Scientist: This site mixes greasy and aromatic side chains with polar groups and charged loops. How does a binder cover the hydrophobic surface without stranding polar atoms away from water? The target is START domain-containing protein 10.

Target sequence: MTRASILPDEEVFADFRRQCLSTENWLSKYNKNDMQVWIEIPPPNTAPKVHKIRCKMTIKDVSAATMYDVIHDGEYRKTWDPNMLESFDIARLSDNADVGYYSWNCPKPLKNRDVVTLRSWQVKDDEYIIINFSVKHPKHPTHSNLVRAVSILTGYYIKNTGPNSCTFIYLSQADPKGQSISKACSSL

Starting minibinder, 65 residues: METLKEIVKKSKVFEAGDLLVFLIPTEKGFPRLLIISKEEFKKGEGVDESIDLEALYNAAMEEKK

Backbone model:
Amino acid sequence: MTRASILPDEEVFADFRRQCLSTENWLSKYNKNDMQVWIEIPPPNTAPKVHKIRCKMTIKDVSAATMYDVIHDGEYRKTWDPNMLESFDIARLSDNADVGYYSWNCPKPLKNRDVVTLRSWQVKDDEYIIINFSVKHPKHPTHSNLVRAVSILTGYYIKNTGPNSCTFIYLSQADPKGQSISKACSSL
Amino acid sequence: METLKEIVKKSKVFEAGDLLVFLIPTEKGFPRLLIISKEEFKKGEGVDESIDLEALYNAAMEEKK
Repeated sequence: MTRASILPDEEVFADFRRQCLSTENWLSKYNKNDMQVWIEIPPPNTAPKVHKIRCKMTIKDVSAATMYDVIHDGEYRKTWDPNMLESFDIARLSDNADVGYYSWNCPKPLKNRDVVTLRSWQVKDDEYIIINFSVKHPKHPTHSNLVRAVSILTGYYIKNTGPNSCTFIYLSQADPKGQSISKACSSL
Repeated sequence: METLKEIVKKSKVFEAGDLLVFLIPTEKGFPRLLIISKEEFKKGEGVDESIDLEALYNAAMEEKK
């Protein structure tokens, strides 16, 4: 058995944190009322077709721990997200990683979506990070009525800015063709 | 859920490479974020990424003590 590369390590979390906090290579597209949205400015001659999108909210009346708990709890999400259809855990991989299934409604005439993701999280130094990416799972094949979404990397960075305030950053890199899947995770 | 036609009419839209990003206004909260590939938007296929920031914020406020 060779070294397992399926689970994100410290370097993956550090890189995600850097992307969330970087002031370089991001183009501002919206900055109003405590919310900012940027798109990635790709490097010359190496620009990927799948661009990253980053959204930051400055939240003045909710703590980072509370925001994190709400996002992390998949069962609770069914109670506040009216578009979620199904959500369930497939496997627990470690103390800070699992595999889950989610499906959600999309605006007509778009087909509804589902996804199978490996999710991992890290809480330290008053920073809360959740990242996820799509994986294949033999027992959860695609469904004819749903489009299987592919996330290259999606995640949240949340940090207290006071006892009841936080910065919330959402970062997403979705594959518009729906085909980028980590090969290291395909056996799950 | 609003239809895609209704969303297009009321949203701020911008491009991110092969993606379209919609910022959907809400009455008093954070806008909703909807991300769709240009190709899938033209074909009318599903949403690649979506997060309802208003619903998330409201859920967090209900959990708050």

Colleague: Every structure and binding effect here is computed, so however plausible, none is a measurement. Each mutant is compared with the baseline, the best design so far.

Scientist: Do R32E, V47I and A55L together weaken or strengthen binding?

Colleague: Neither; predicted binding is steady, so the baseline stays. Binder Ile47 reaches target Leu110, while position 55 loses target Trp80 and position 32 loses a faint touch on target Asn83. These may cancel.

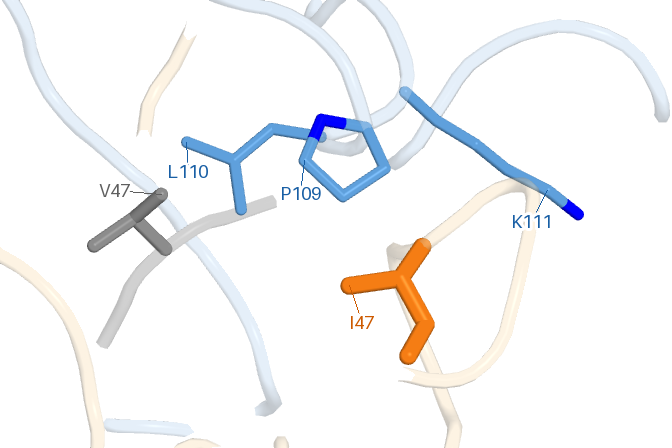
V47I near target Pro109, Leu110 and Lys111, with the old binder laid onto the new pose, the old side chain gray, the new one orange and target residues blue. Only one of the repeated predictions is pictured each time, with dashes for its possible hydrogen bonds; the text counts only contacts that most of the models share.

Scientist: Is A16V with I35L enhancing, neutral or detrimental?

Colleague: Detrimental to predicted affinity, so both are dropped. Binder position 16 keeps target Ile39 but trades Ile53 for His51, while binder Leu35 still meets target Ile53. Poorer hydrophobic fit is a possible cause.

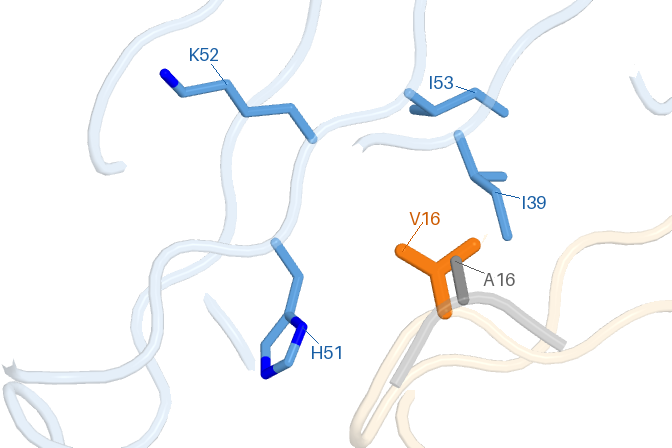
A16V beside target Ile39, His51 and Ile53.

Scientist: After K12R, does the binder hold on more or less avidly?

Colleague: Apparently neither; modelled binding looks unchanged, and Lys stays. Both long, positive side chains lie against target Tyr30. New hydrogen bonds elsewhere bring no evident benefit.

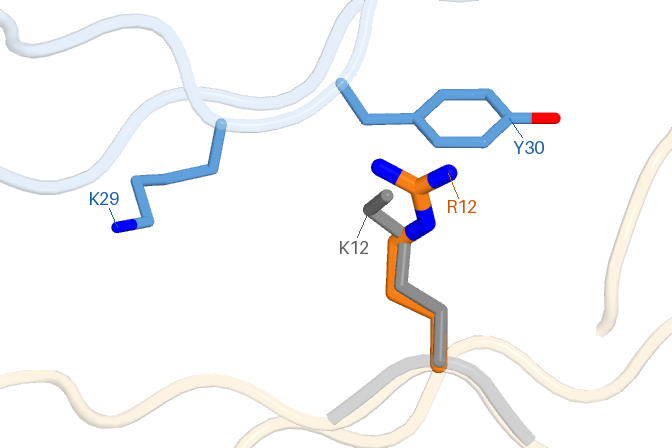
K12R beside target Lys29 and Tyr30.

Scientist: Is G46A, V47N and E49M an upgrade or a downgrade?

Colleague: A predicted downgrade, not kept. Binder Ala46 gains contacts with target Leu110 and Arg113, and binder Asn47 meets target Val147. But binder Met49 only grazes its neighbours, and binder Glu40 loses its salt bridge to target Arg113, which may outweigh the gains.

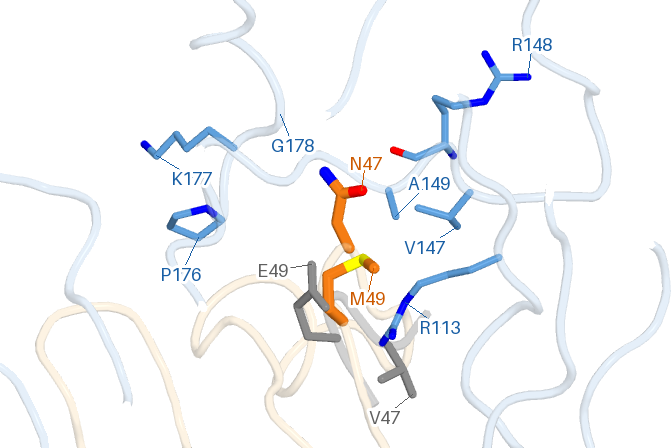
V47N and E49M near target Arg113, Val147 and Ala149, with the old binder laid onto the new pose.

Scientist: Does L4Q weaken or strengthen binding?

Colleague: It weakens predicted binding, so Leu stays. Binder Leu4 rests on target Pro109 and Leu110 and makes a backbone hydrogen bond with target Lys108. Gln loses all of this, the pose shifts, and binder Met1 loses contacts too. A hydrophobic side chain probably anchors this end.

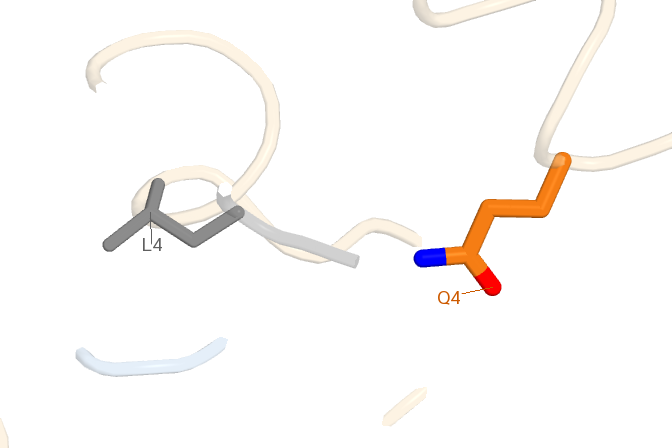
L4Q, with the old binder laid onto the new pose and no target residue near enough to draw.

Scientist: How would you classify G46L with A59V?

Colleague: As detrimental in the prediction, and discarded. Binder Gly46 sits near target Arg113 and Val147, and binder Ala59 against target Tyr76 and Trp80. Extra bulk might crowd either spot, but the mutant's placement is too uncertain to tell.

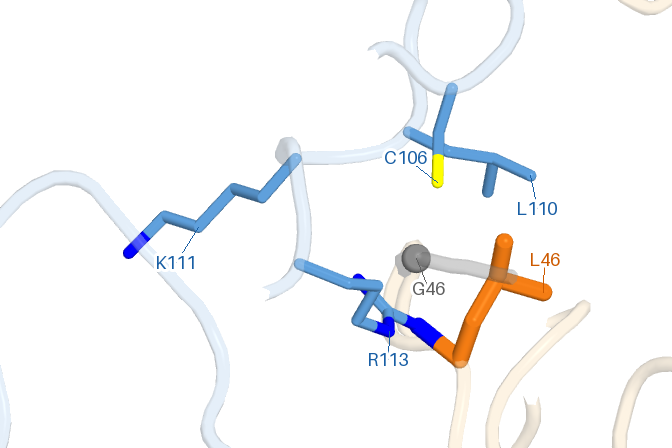
G46L near target Cys106, Leu110, Lys111 and Arg113.

Scientist: With I36M and M61P, is binding more or less avid?

Colleague: More avid, the prediction suggests, making this the new baseline. Binder Met36 settles against target Leu110, which Ile only brushed, while binder Pro61 gives up target Asp61 and Val62. Binder Gly44 and Val47 also gain backbone hydrogen bonds to target Lys111 and Trp104. Methionine's flexible reach may help, though neither edit is tested alone.

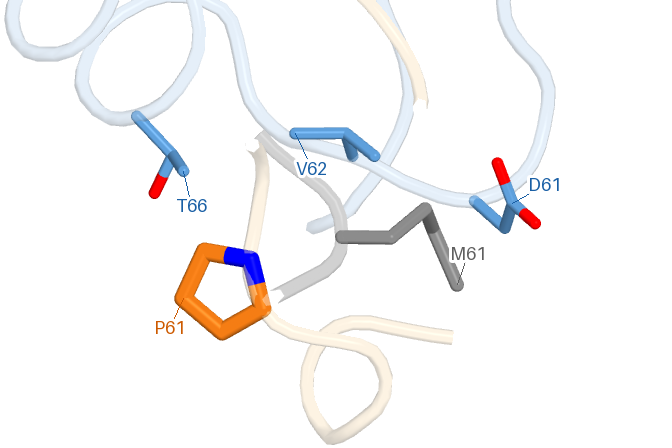
M61P near target Asp61, Val62 and Thr66.

Scientist: Upgrade or downgrade for L33I, E45D and L53K?

Colleague: A computed downgrade, so none carries forward. Binder Leu53 lies on target Met35 and Met57, whereas Lys finds no stable partner, plausibly because charge suits that greasy patch poorly. Binder position 33 trades target Tyr170 for Met35, Cys55 and Cys185, position 45 leaves target Val147, and the pose moves.

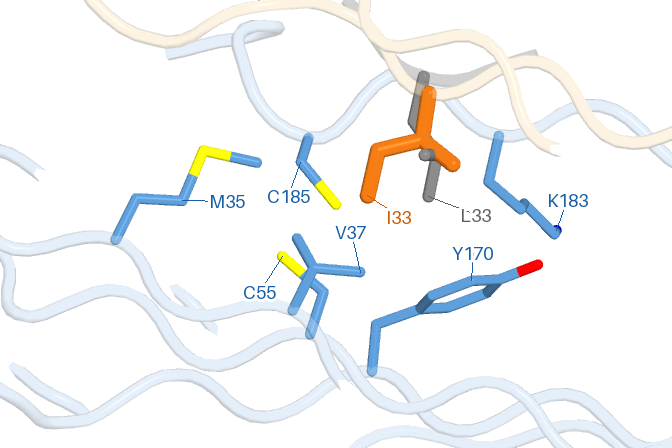
L33I among target Met35, Cys55, Tyr170 and Cys185.

Scientist: Does L53F weaken or strengthen binding?

Colleague: It greatly strengthens predicted binding and joins the baseline. Binder Phe53 keeps target Met35 and Met57 and adds Cys55 and Tyr170. The broad ring probably fills space that Leu leaves open, and aromatic faces sit well against sulfur and other rings.

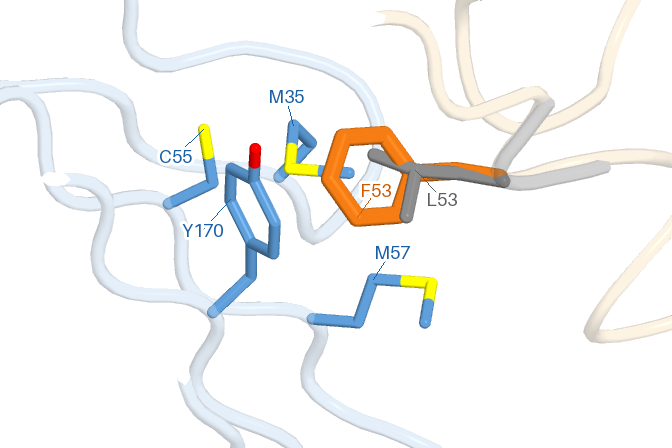
L53F among target Met35, Cys55, Met57 and Tyr170.

Scientist: What is the effect of G46R, V47D and K64I?

Colleague: Strongly detrimental, as modelled, so the baseline stands. Binder Gly46 and Val47 make backbone hydrogen bonds to target Arg113 and Trp104, and Val47 touches target Cys106. The charged replacements lose all that, and the pose shifts. Binder position 64 has no lasting contact either way, so I suspect the loop edits.

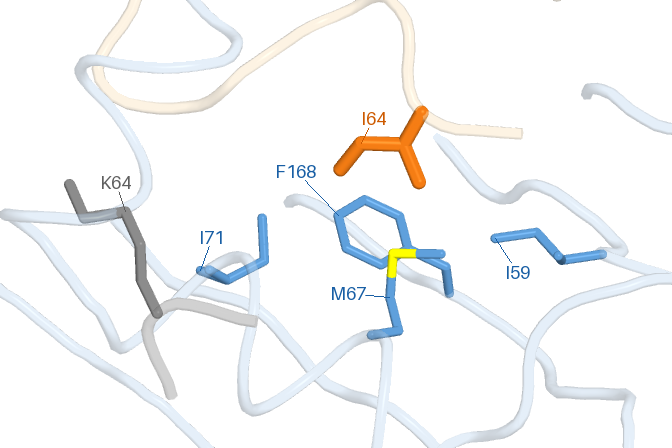
K64I with target Ile59, Met67, Ile71 and Phe168, the old binder laid onto the new pose.

Scientist: After V8I, G46A and V47L, is binding more or less avid?

Colleague: Less avid, it seems from the prediction, and they are dropped. Binder Ala46 keeps its backbone bond to target Arg113, but binder Leu47 loses target Trp104 and Cys106. Binder position 8 stays off the interface. The loop may need a particular shape as well as hydrophobicity.

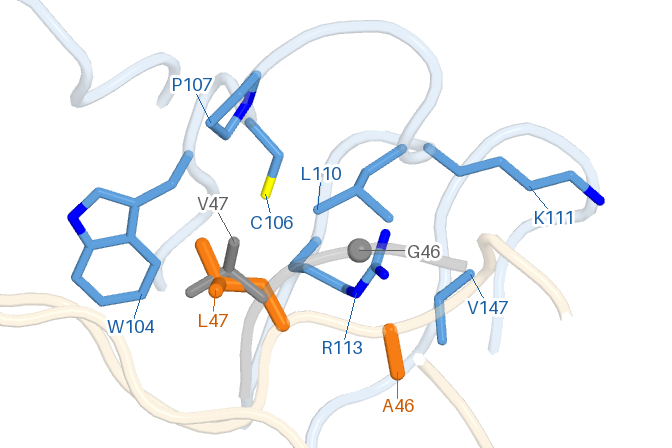
V47L and G46A near target Trp104, Cys106 and Arg113.

Scientist: Is L19S with A55N an upgrade or a downgrade?

Colleague: An expected downgrade, also left behind. Binder Leu19 covers target His51 and Pro176, and little Ser holds neither. Binder Asn55 stays on target Trp80 and adds a hydrogen bond to its backbone, which apparently doesn't compensate.

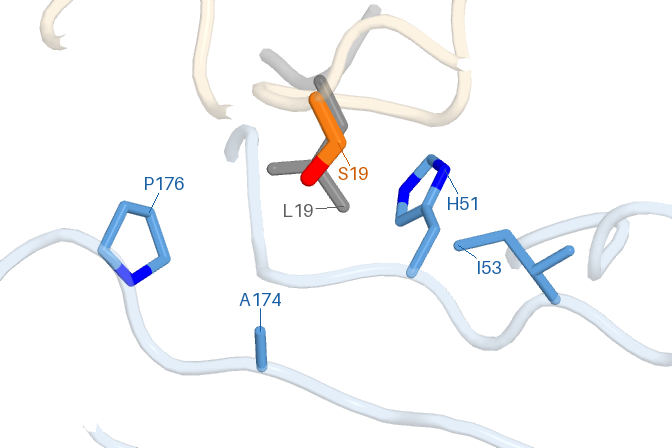
L19S near target His51, Ala174 and Pro176.

Scientist: Do L33Y and V47E weaken or strengthen binding?

Colleague: They sharply weaken predicted binding and aren't kept. Binder Leu33 nestles against target Cys55 and Tyr170, where Tyr might be too large, and Glu would put charge where binder Val47 meets target Cys106. With no reliable pose for the mutant, both ideas are conjecture.

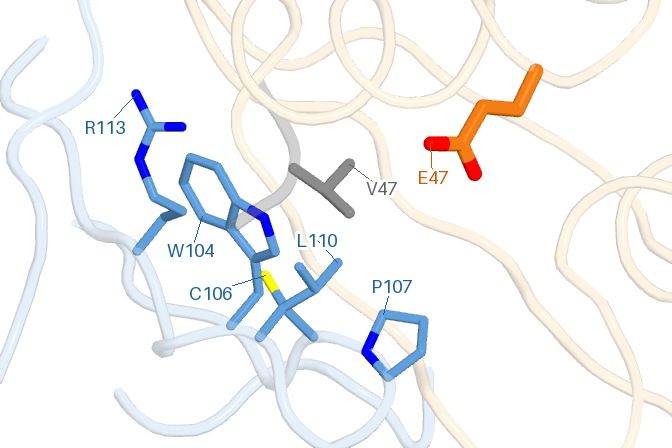
V47E near target Trp104, Cys106 and Pro107, with the mutant laid onto the earlier design's pose.

Scientist: Enhancing, neutral or detrimental for L4D, E49D and A59M?

Colleague: Severely detrimental by prediction, so the baseline holds. Binder Glu49 hydrogen-bonds to target Ser151, Thr154 and Tyr170, and the shorter Asp may not reach. The other edits put charge beside target Leu110 and bulk beside target Trp80. No dependable pose emerges to separate these explanations.

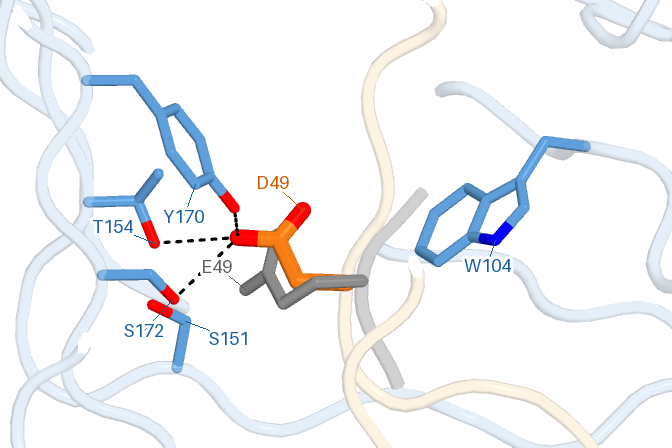
E49D near target Ser151, Thr154 and Tyr170.

Scientist: With K12E, E49A and A60L, is binding more or less avid?

Colleague: Far less avid in the model, so all are discarded. Binder Glu12 keeps target Tyr30 and adds a salt bridge to Lys32, while binder Leu60 extends from target Val62 to Met67 and Val70. But binder Ala49 cannot make Glu's hydrogen bonds to the target's hydroxyls, which is the likeliest cost.

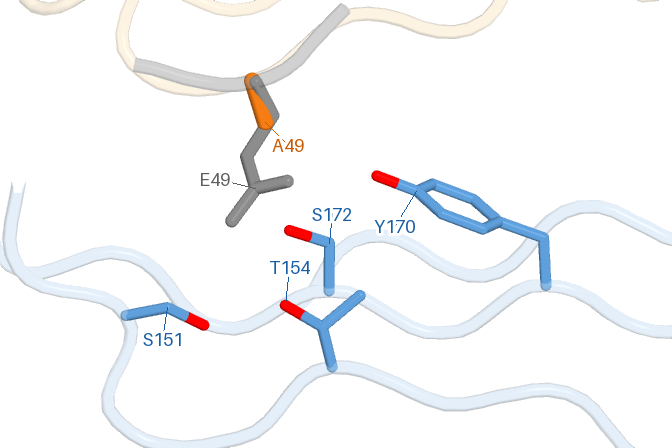
E49A near target Ser151, Thr154, Tyr170 and Ser172.

Scientist: Is V47P, D48L and P61M an upgrade or a downgrade?

Colleague: A predicted upgrade, and the new baseline. Binder Pro47 keeps the backbone bond to target Trp104 and touches Pro107 as well as Cys106; its ring may steady the loop. Binder Leu48 gives up Asp's salt bridge to target Arg113, and the restored binder Met61 regains target Val62. The credit can't be divided.

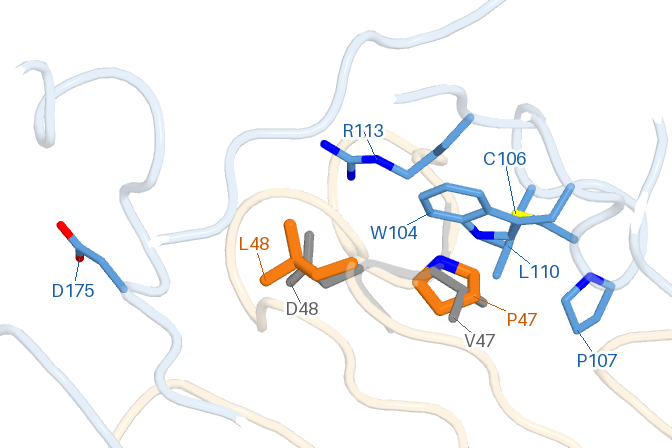
V47P and D48L near target Trp104, Cys106, Pro107 and Arg113.

Scientist: Does E40M weaken or strengthen binding?

Colleague: Neither; predicted binding holds steady, and Glu stays. Binder Met40 loses the salt bridge to target Arg113, but binder Glu45 forms one instead, perhaps compensating.

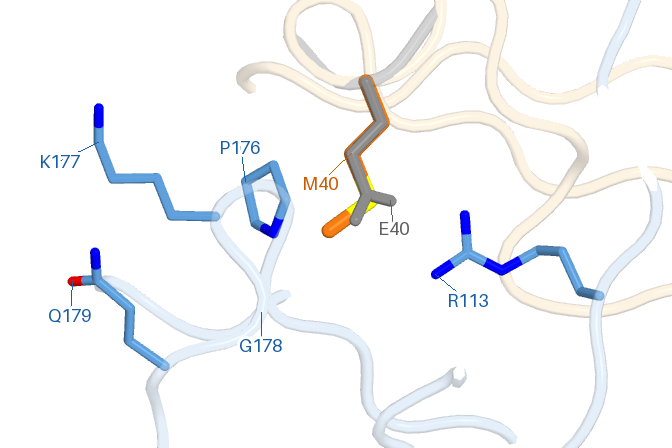
E40M near target Arg113, Pro176 and Lys177.

Scientist: Which design comes out best?

Colleague: The one carrying I36M, V47P, D48L and L53F, with a confidently modelled interface and far better predicted binding than the start.

Final sequence: METLKEIVKKSKVFEAGDLLVFLIPTEKGFPRLLIMSKEEFKKGEGPLESIDFEALYNAAMEEKK

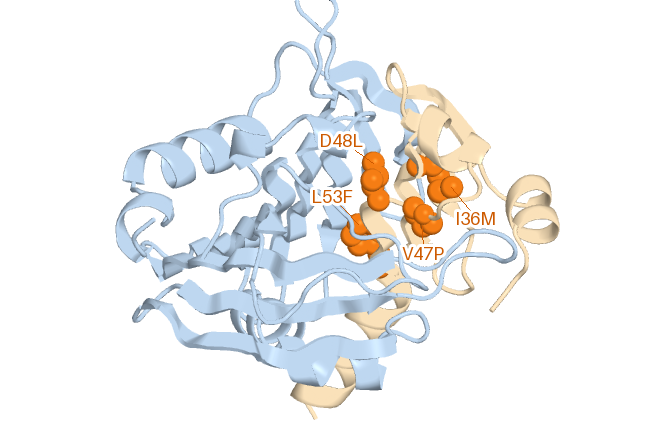
The final complex, with the target pale blue, the binder pale orange and side chains that differ from the start as orange spheres.

Scientist: So what does this target want from a binder?

Colleague: The predictions most clearly favor Phe at binder position 53, among target Met35, Cys55, Met57 and Tyr170, and Leu at position 4, against target Leu110. Those rest on single edits. Combined edits also favor Leu at binder positions 19 and 33, Met at 36, and Glu at 49 to meet target Ser151, Thr154 and Tyr170. In the binder's loop they favor Gly46 and Pro47, whose backbones bond to target Arg113 and Trp104. Binder Leu56 and Tyr57 also make extensive contacts, but are never varied.

The predictions argue against a polar side chain at binder position 4 and, more tentatively, against charge at 47 or 53, enlarging Gly46 or Ala59, and replacing Glu49. Binder positions 12 and 40 tolerate at least some change, and extra contacts alone don't guarantee better predicted binding.